# A helical minibinder against a DUF72 domain-containing protein

A tryptophan on a helix is the landmark of this site on the target, a DUF72 domain-containing protein from Pseudomonadota. A serine, a tyrosine and a threonine follow it along the helix, and a 63-residue minibinder meets this surface and its surroundings with two helices and an N-terminal loop. All structures and outcomes here are computed predictions, untested by experiment.

Target sequence: MESSALVLVGAVDWVHPAWRGQFYPEGLPDDWLLSYYNTQFEAVYLAAERWRDVSPATWAQWLADTQDGFHFILETAARAPYVPASGRVVVADAAWEAKHVSWLDAQPDLRALAARITQHAARAEPLFVFSRSGDLARLEQVKSLKEVLGY

Starting binder: MPSLKDYKGMTPEEAAQAFIDYFKEDLREKAGGDEKELKRLEKKYYRLFLRAFREQKRRQKRQ

Co-folded model of the target and the binder:
């Protein structure tokens, strides 16, 4: 398998009510949402309370529902919960997030983001760009920026 | 455990079919053993995924 892309775009969780009827077409079954999410995004960030109780069987299903190169970035949980042994799953502490995550807000500084993307690419170091709110317009801006930069 | 096939290098049509193949057992369950209903569901979701993969390909062409 080739290495993952160096710039990965996604959101906190793939479940966002505002996406129904917009990003998620009408009639898409709930258990297909993650696979559909992966057609447009390369990673997902999960808050500690979202993932800490996830069973091994559910993890196996989530990994099967996503392509090679898709990453699950997990906020460090207070207890030591089950974490699958997969290079596609990363438990992120504060230092890791500072190094590898750029948080997308409502008024992003796209020039600064472009510079950070370029720096990470020069170091062959992955950068994850995540929206907390699931703002589709801002996510599309980042995807367009990524394309213009050639990543 | 089976996983979704890597669609990199596939046309949108091939990728959409790969999605249908991956979810085929779910579709059979939803169809309740009715072959006509199964074919209807396959066509419905094939079109849905085809649109998604065509949009992804259009985005890539802007580079």
């Amino acid at each position: 398998m080739e290495s993952s892309a160096l710039v990965l775009v996604g959101a906190v969780d793939w479940v966002h009510p505002a996406w129904r009827g917009q990003f998620y077409p009408e009639g898409l079954p709930d258990d297909w949402l993650l696979s559909y999410y992966n057609t447009q995004f390369e990673a997902v960030y999960l808050a500690a309370e979202r993932w800490r109780d996830v069973s091994p069987a559910t993890w196996a299903q989530w990994l099967a529902d996503t392509q090679d190169g898709f990453h699950f970035i997990l906020e460090t949980a207070a207890r030591a919960p089950y974490v699958p042994a997969s290079g596609r799953v990363v438990v992120a502490d504060a230092a890791w997030e500072a190094k590898h995550v750029s948080w997308l807000d409502a008024q992003p500084d796209l020039r600064a983001l472009a510079a950070r993307i370029t720096q990470h690419a020069a170091r062959a170091e992955p950068l994850f760009v995540f929206s907390r709110s699931g703002d589709l317009a801002r996510l599309e801006q980042v995807k367009s920026l990524k394309e213009v930069l050639g990543y | 455990m089976p996983s979704l096939k890597d669609y990199k290098g596939m046309t949108p049509e091939e990728a959409a079919q790969a999605f249908i193949d991956y979810f085929k057992e779910d579709l059979r369950e939803k169809a309740g053993g009715d072959e006509k209903e199964l074919k209807r569901l396959e066509k419905k979701y094939y079109r849905l995924f085809l649109r998604a993969f065509r949009e992804q390909k259009r985005r890539q062409k802007r580079q």

Each variant makes one replacement in the template, meaning the best binder so far.

## The two helices and the leading loop

Gln56Arg alters binder helix 2, where the glutamine lies against target Thr39 and hydrogen-bonds to its backbone. The predicted verdict is inconsequential, and the template stays. Arginine rests on target Gln40 instead, near the like charge of target Lys143, apparently an even trade.

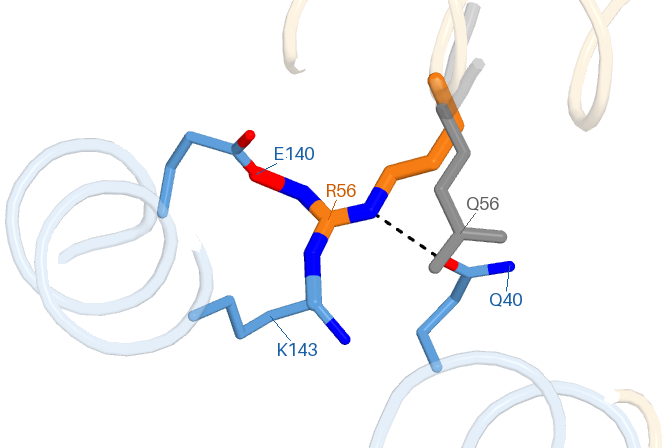
Gln56Arg near target Gln40, Glu140 and Lys143, with the old binder laid onto the new pose, the old side chain gray, the new one orange and target residues blue. In every panel, a dashed line is a polar contact in that particular model; only those that persist from model to model count as bonds in the text.

Phe23Ala changes a residue of binder helix 1 whose ring sits against target Trp32 and Ser35. According to the prediction, this variant binds far worse than the template. It cannot be placed reliably on the target, which suggests that a ring against the tryptophan helps anchor the binder.

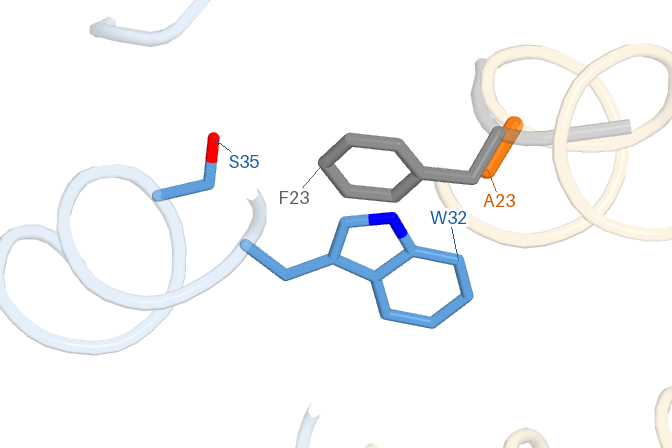
Phe23Ala laid onto the earlier design's pose, beside target Trp32 and Ser35.

Asp6Asn falls in the binder's leading loop, where the aspartate only grazes target Gln67. The replacement is annotated as affinity-enhancing in the prediction and joins the template. Asparagine makes equally little contact, but binder Lys5 gains a salt bridge to target Asp68, amid other gains and losses. Removing a negative charge may make the loop more compatible with that acidic neighbor.

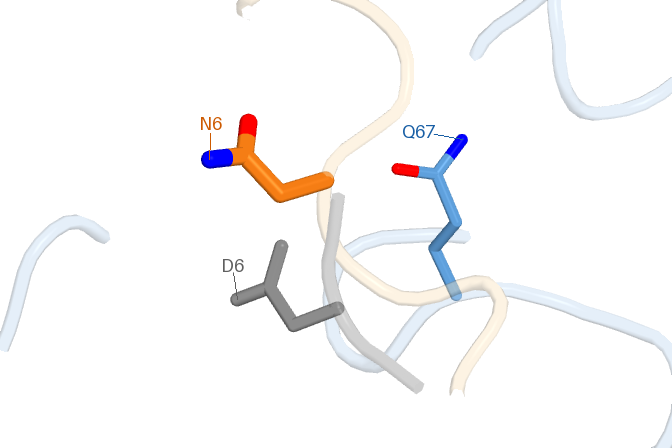
Asp6Asn beside target Gln67.

Tyr22Ile replaces a helix 1 residue that hydrogen-bonds to target Asp65 and the backbone of target Ala64, while also leaning on Asp65. The computed verdict is detrimental. Isoleucine finds no lasting contact with the target, and the binder's Lys5 salt bridge disappears. A short, branched hydrocarbon probably lacks both the reach and the hydroxyl that this polar patch calls for.

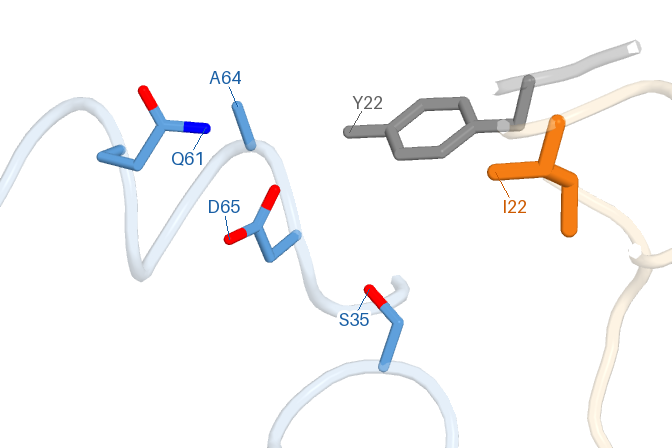
Tyr22Ile with target Ser35, Gln61, Ala64 and Asp65.

## Around target Tyr36 and Thr39

Ala52Phe enlarges a helix 2 side chain that nestles against target Pro25 and Tyr36. The variant is predicted to bind far worse than the template. The ring touches both residues and adds target Tyr24, but binder Leu48 loses target Gly27 and binder Phe49 loses target Tyr36. The added bulk seems to win its contacts at its neighbors' expense.

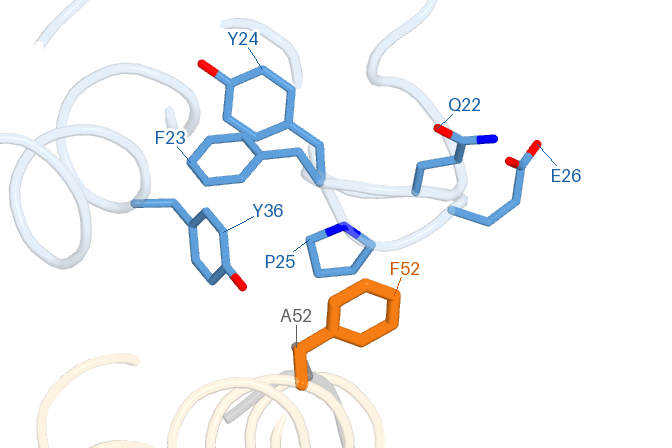
Ala52Phe among target residues including Tyr24, Pro25 and Tyr36.

Ala52Met puts a flexible chain in the same spot against target Pro25 and Tyr36. Its computed annotation is strongly affinity-reducing. Methionine keeps only Tyr36, and binder Leu48, Phe53 and Gln56 each lose a contact. In this pose, helix 2 may lie too close to the target to accommodate even a pliable large residue.

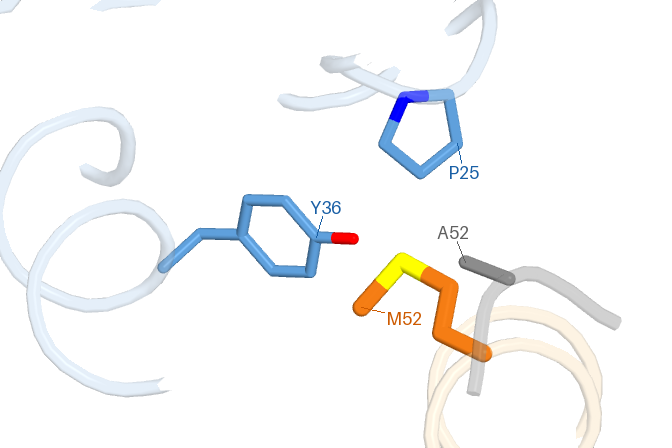
Ala52Met beside target Pro25 and Tyr36.

Phe19Arg exchanges a helix 1 ring that touches target Ser35, Tyr36 and Thr39. The modelled verdict is inconsequential, so phenylalanine stays. Arginine contacts only Ser35, and the binder shifts, bringing its Lys30 onto target Pro29 and its Leu48 onto target Tyr36. These gains, with arginine's long aliphatic stem, may offset the missing ring.

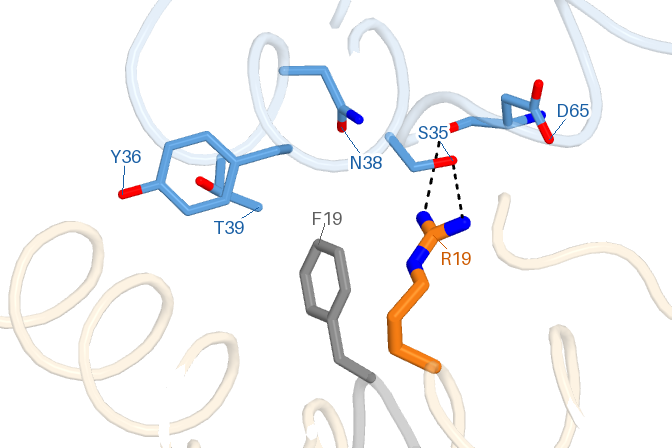
Phe19Arg with target Ser35, Tyr36, Asn38, Thr39 and Asp65.

Tyr7Leu changes a residue of the leading loop that rests on target Thr39. According to the prediction, the variant binds far better, and it becomes the template. Leucine lies against target Gln67 and forms a backbone hydrogen bond to it. Binder Gln56 now hydrogen-bonds to target Thr39, and binder Gln63 to target Glu140. The smaller side chain plausibly seats the loop while leaving Thr39 available to helix 2.

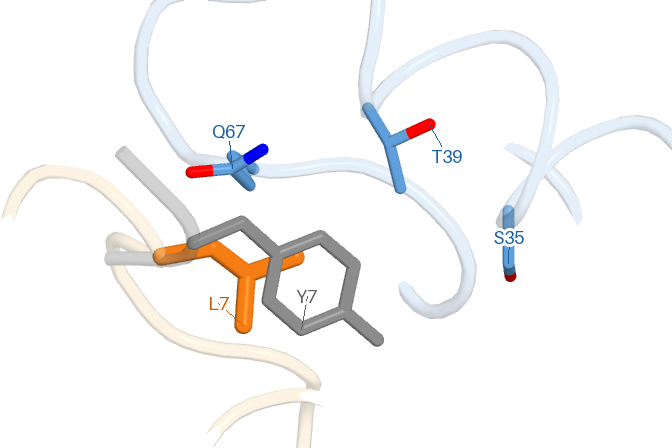
Tyr7Leu with target Ser35, Thr39 and Gln67.

## The binder's aromatic face

Phe49Ser alters a helix 2 residue that spans target Leu28, Trp32 and Tyr36. The prediction marks it as strongly affinity-reducing. No dependable bound arrangement emerges, most likely because a small polar side chain cannot cover this hydrophobic patch.

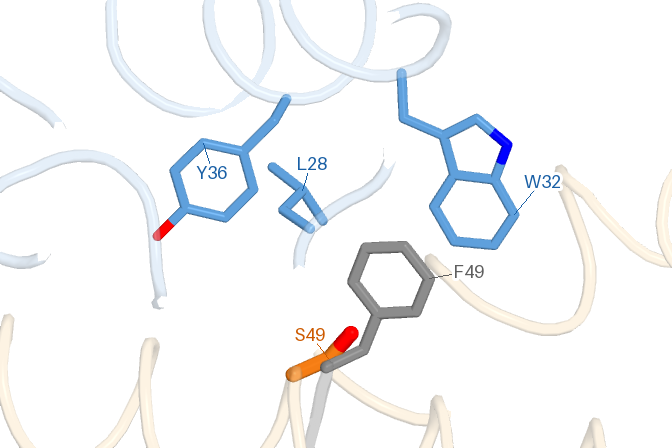
Phe49Ser with target Leu28, Trp32 and Tyr36.

Phe19Asn puts a short amide in place of the ring on target Ser35, Tyr36 and Thr39. The predicted verdict is severely detrimental. Asparagine just brushes Ser35, the binder moves, and its Gln56 loses hydrogen bonds to target Tyr36 and Thr39. Unlike arginine, asparagine may be too short to supply useful packing.

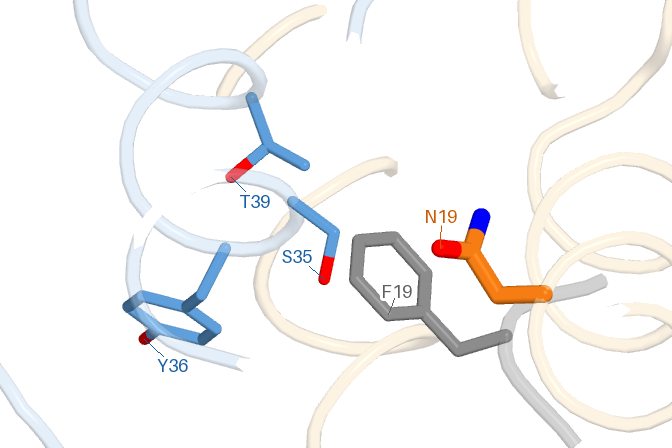
Phe19Asn beside target Ser35, Tyr36 and Thr39.

Phe19Trp offers a larger ring system to the same target residues. This variant is expected to bind far worse than the template. Tryptophan keeps the phenylalanine's partners, yet binder Ala52 leaves target Tyr36, and binder Gln56 and Gln63 lose hydrogen bonds. Its rigid bulk may disturb the seating of helix 2 in a way that flexible arginine avoids.

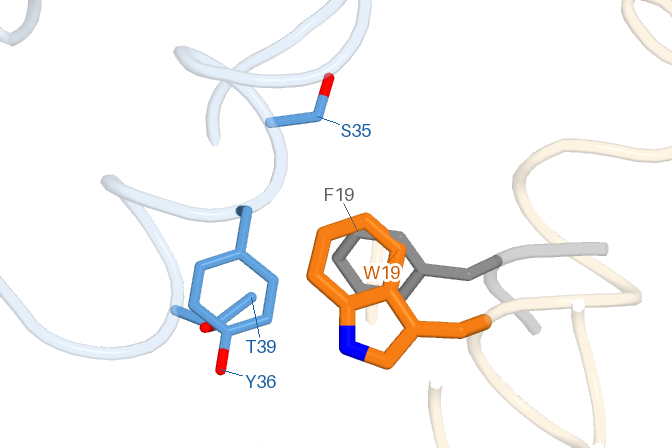
Phe19Trp beside target Ser35, Tyr36 and Thr39.

Phe49Tyr adds a hydroxyl to the ring lying on target Leu28, Trp32 and Tyr36. The computed annotation is strongly affinity-reducing. Tyrosine retains Trp32 and Tyr36 but loses Leu28, and binder Phe19, Phe53 and Gln56 give up interactions with target Tyr36. The hydroxyl finds no hydrogen-bond partner on the target, so the cost of burying it is a likely cause.

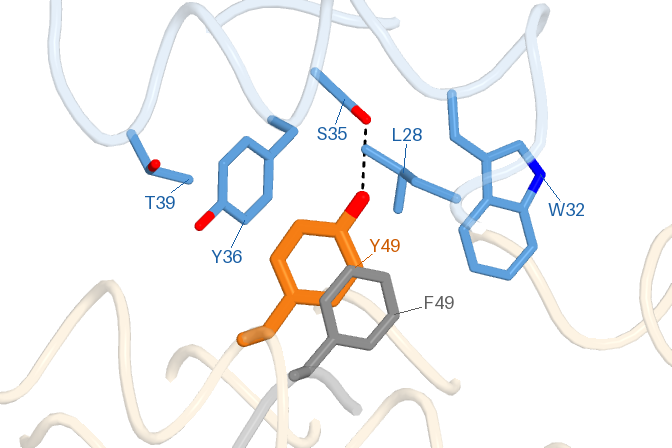
Phe49Tyr among target Leu28, Trp32, Ser35, Tyr36 and Thr39.

Phe53Tyr makes the same addition one turn along helix 2, where the ring contacts target Tyr36 and Thr39. The modelled verdict is severely detrimental. The tyrosine does hydrogen-bond to Tyr36, but the pose moves and binder Tyr22 loses its bonds to target Ala64 and Asp65. The new bond appears to be poor compensation for displacing the binder.

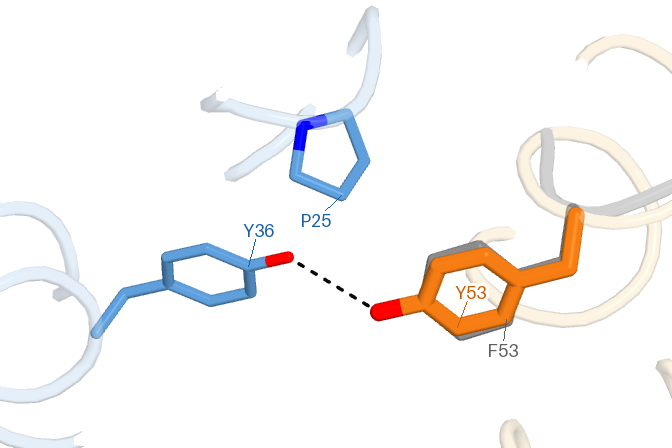
Phe53Tyr near target Pro25 and Tyr36, with the old binder superimposed on the new pose.

## Along the target helix from Trp32 to Gln40

Phe23Gln substitutes an amide for the binder ring against target Trp32 and Ser35. According to the prediction, the variant binds far worse than the template. Glutamine hydrogen-bonds to both residues and still lies against Trp32, but binder Gln56 loses its bonds to target Tyr36, Thr39 and Gln40. Polar contacts here apparently cannot stand in for an aromatic surface.

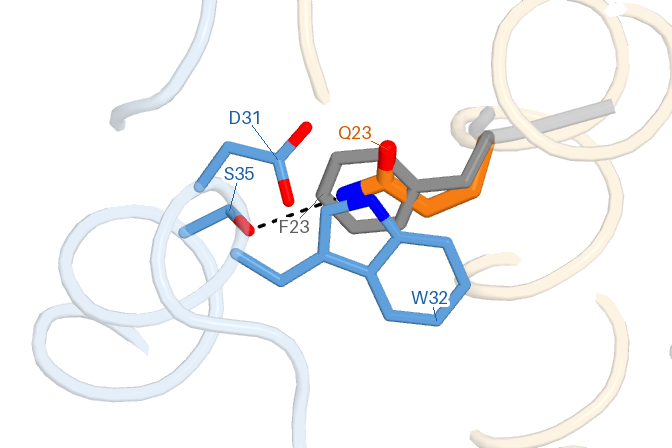
Phe23Gln with target Asp31, Trp32 and Ser35.

Gln56Val replaces the glutamine that, in the current template, hydrogen-bonds to target Tyr36, Thr39 and Gln40 and rests on Gln40. It is annotated as strongly affinity-reducing in the prediction. Valine still touches Gln40, but its side chain cannot form hydrogen bonds, and binder Gln63 also loses those to target Glu140 and Ser144. This position probably needs length and polarity, which arginine preserves and valine lacks.

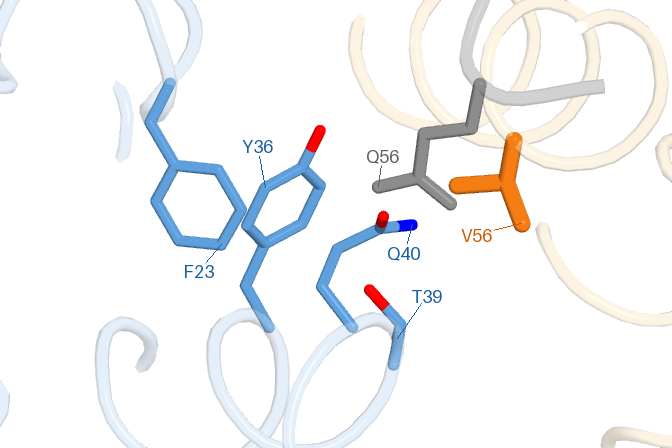
Gln56Val with target Phe23, Tyr36, Thr39 and Gln40.

Phe23Tyr adds a hydroxyl to the binder ring on target Trp32 and Ser35. The predicted verdict is beneficial, and the variant becomes the template. Tyrosine keeps both contacts and adds a hydrogen bond to Ser35. Nearby, binder Phe19 trades target Tyr36 and Thr39 for Trp32, and binder Tyr22 gains a bond to target Gln61. The likely advantage is that the ring stays in place while its hydroxyl finds a partner.

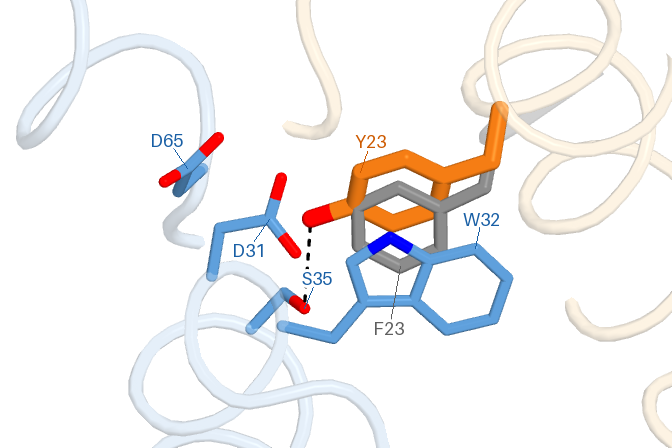
Phe23Tyr with target Asp31, Trp32, Ser35 and Asp65.

Gln56His changes a residue that now simply rests against target Thr39. The variant is predicted to bind worse than the template. Histidine touches target Phe23 and Gln40 and hydrogen-bonds to target Tyr36, but the binder shifts, and its first few residues lose contacts with target Gln61 and Ala64. Fitting the stiffer side chain may unsettle the far end of the interface.

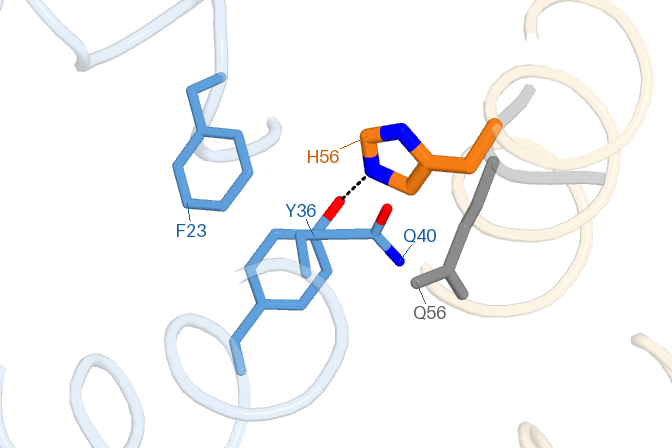
Gln56His near target Phe23, Tyr36 and Gln40, with the old binder laid onto the new pose.

Ala52His replaces the alanine that sits on target Tyr36 and bonds through its backbone to target Gln40. The computed annotation is affinity-neutral, and alanine stays. The binder adopts a different pose, with histidine against target Pro25 and hydrogen-bonded to the backbone of target Phe23. This rearrangement may avoid the crowding inferred for phenylalanine and methionine, so it is no evidence of spare room in the original pose.

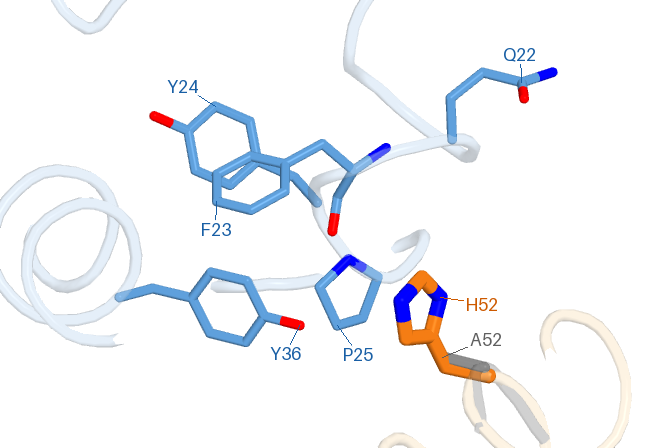
Ala52His near target residues including Phe23, Pro25 and Tyr36, with the old binder laid onto the new pose.

Tyr23Leu puts an aliphatic side chain where the binder's tyrosine contacts target Trp32 and hydrogen-bonds to target Ser35. The predicted verdict is severely detrimental. The variant has no trustworthy placement on the target. Taken with alanine and glutamine at this position, leucine suggests that a flat aromatic ring matters beyond hydrophobicity alone.

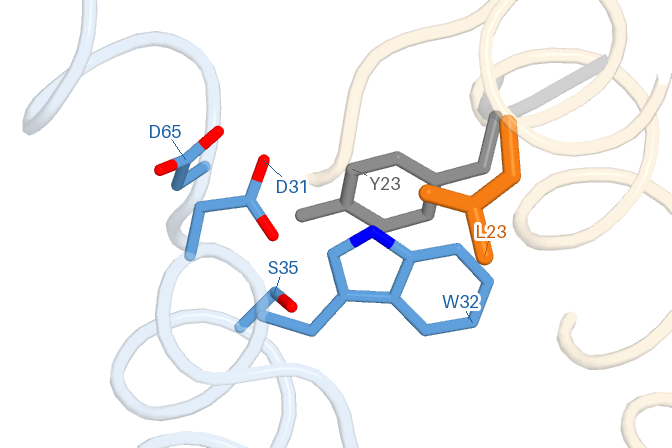
Tyr23Leu laid onto the earlier design's pose, with target Asp31, Trp32, Ser35 and Asp65.

## The interface as a whole

The best design is Asp6Asn + Tyr7Leu + Phe23Tyr. It is predicted to bind far better than the starting binder, and its interface is modelled with confidence.

Final binder: MPSLKNLKGMTPEEAAQAFIDYYKEDLREKAGGDEKELKRLEKKYYRLFLRAFREQKRRQKRQ

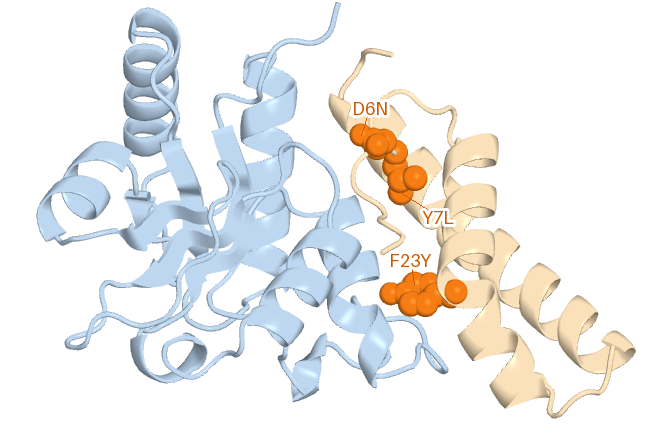
The final complex, with the target pale blue, the binder pale orange and the side chains that differ from the start as orange spheres.

The predictions favor an aromatic core around target Trp32, Ser35 and Tyr36. Binder position 23 does best with tyrosine, which combines ring packing with a hydrogen bond to the serine. Binder positions 49 and 53 favor phenylalanine, and an added hydroxyl is costly at either. Phenylalanine also suits binder position 19, where arginine is tolerated in an earlier template but asparagine and tryptophan fare badly.

Around that core, the predictions favor binder Tyr22 reaching target Gln61 and Asp65, a small residue at binder position 52 against target Tyr36, and a long, flexible polar residue at binder position 56 near target Thr39 and Gln40. In the binder's leading loop, they prefer neutral asparagine at position 6 and leucine at position 7, beside target Gln67.

They disfavor removing the rings at binder positions 23 and 49, placing bulky hydrophobic residues at 52, and accepting any new local contact that pulls the rest of the binder off its partners.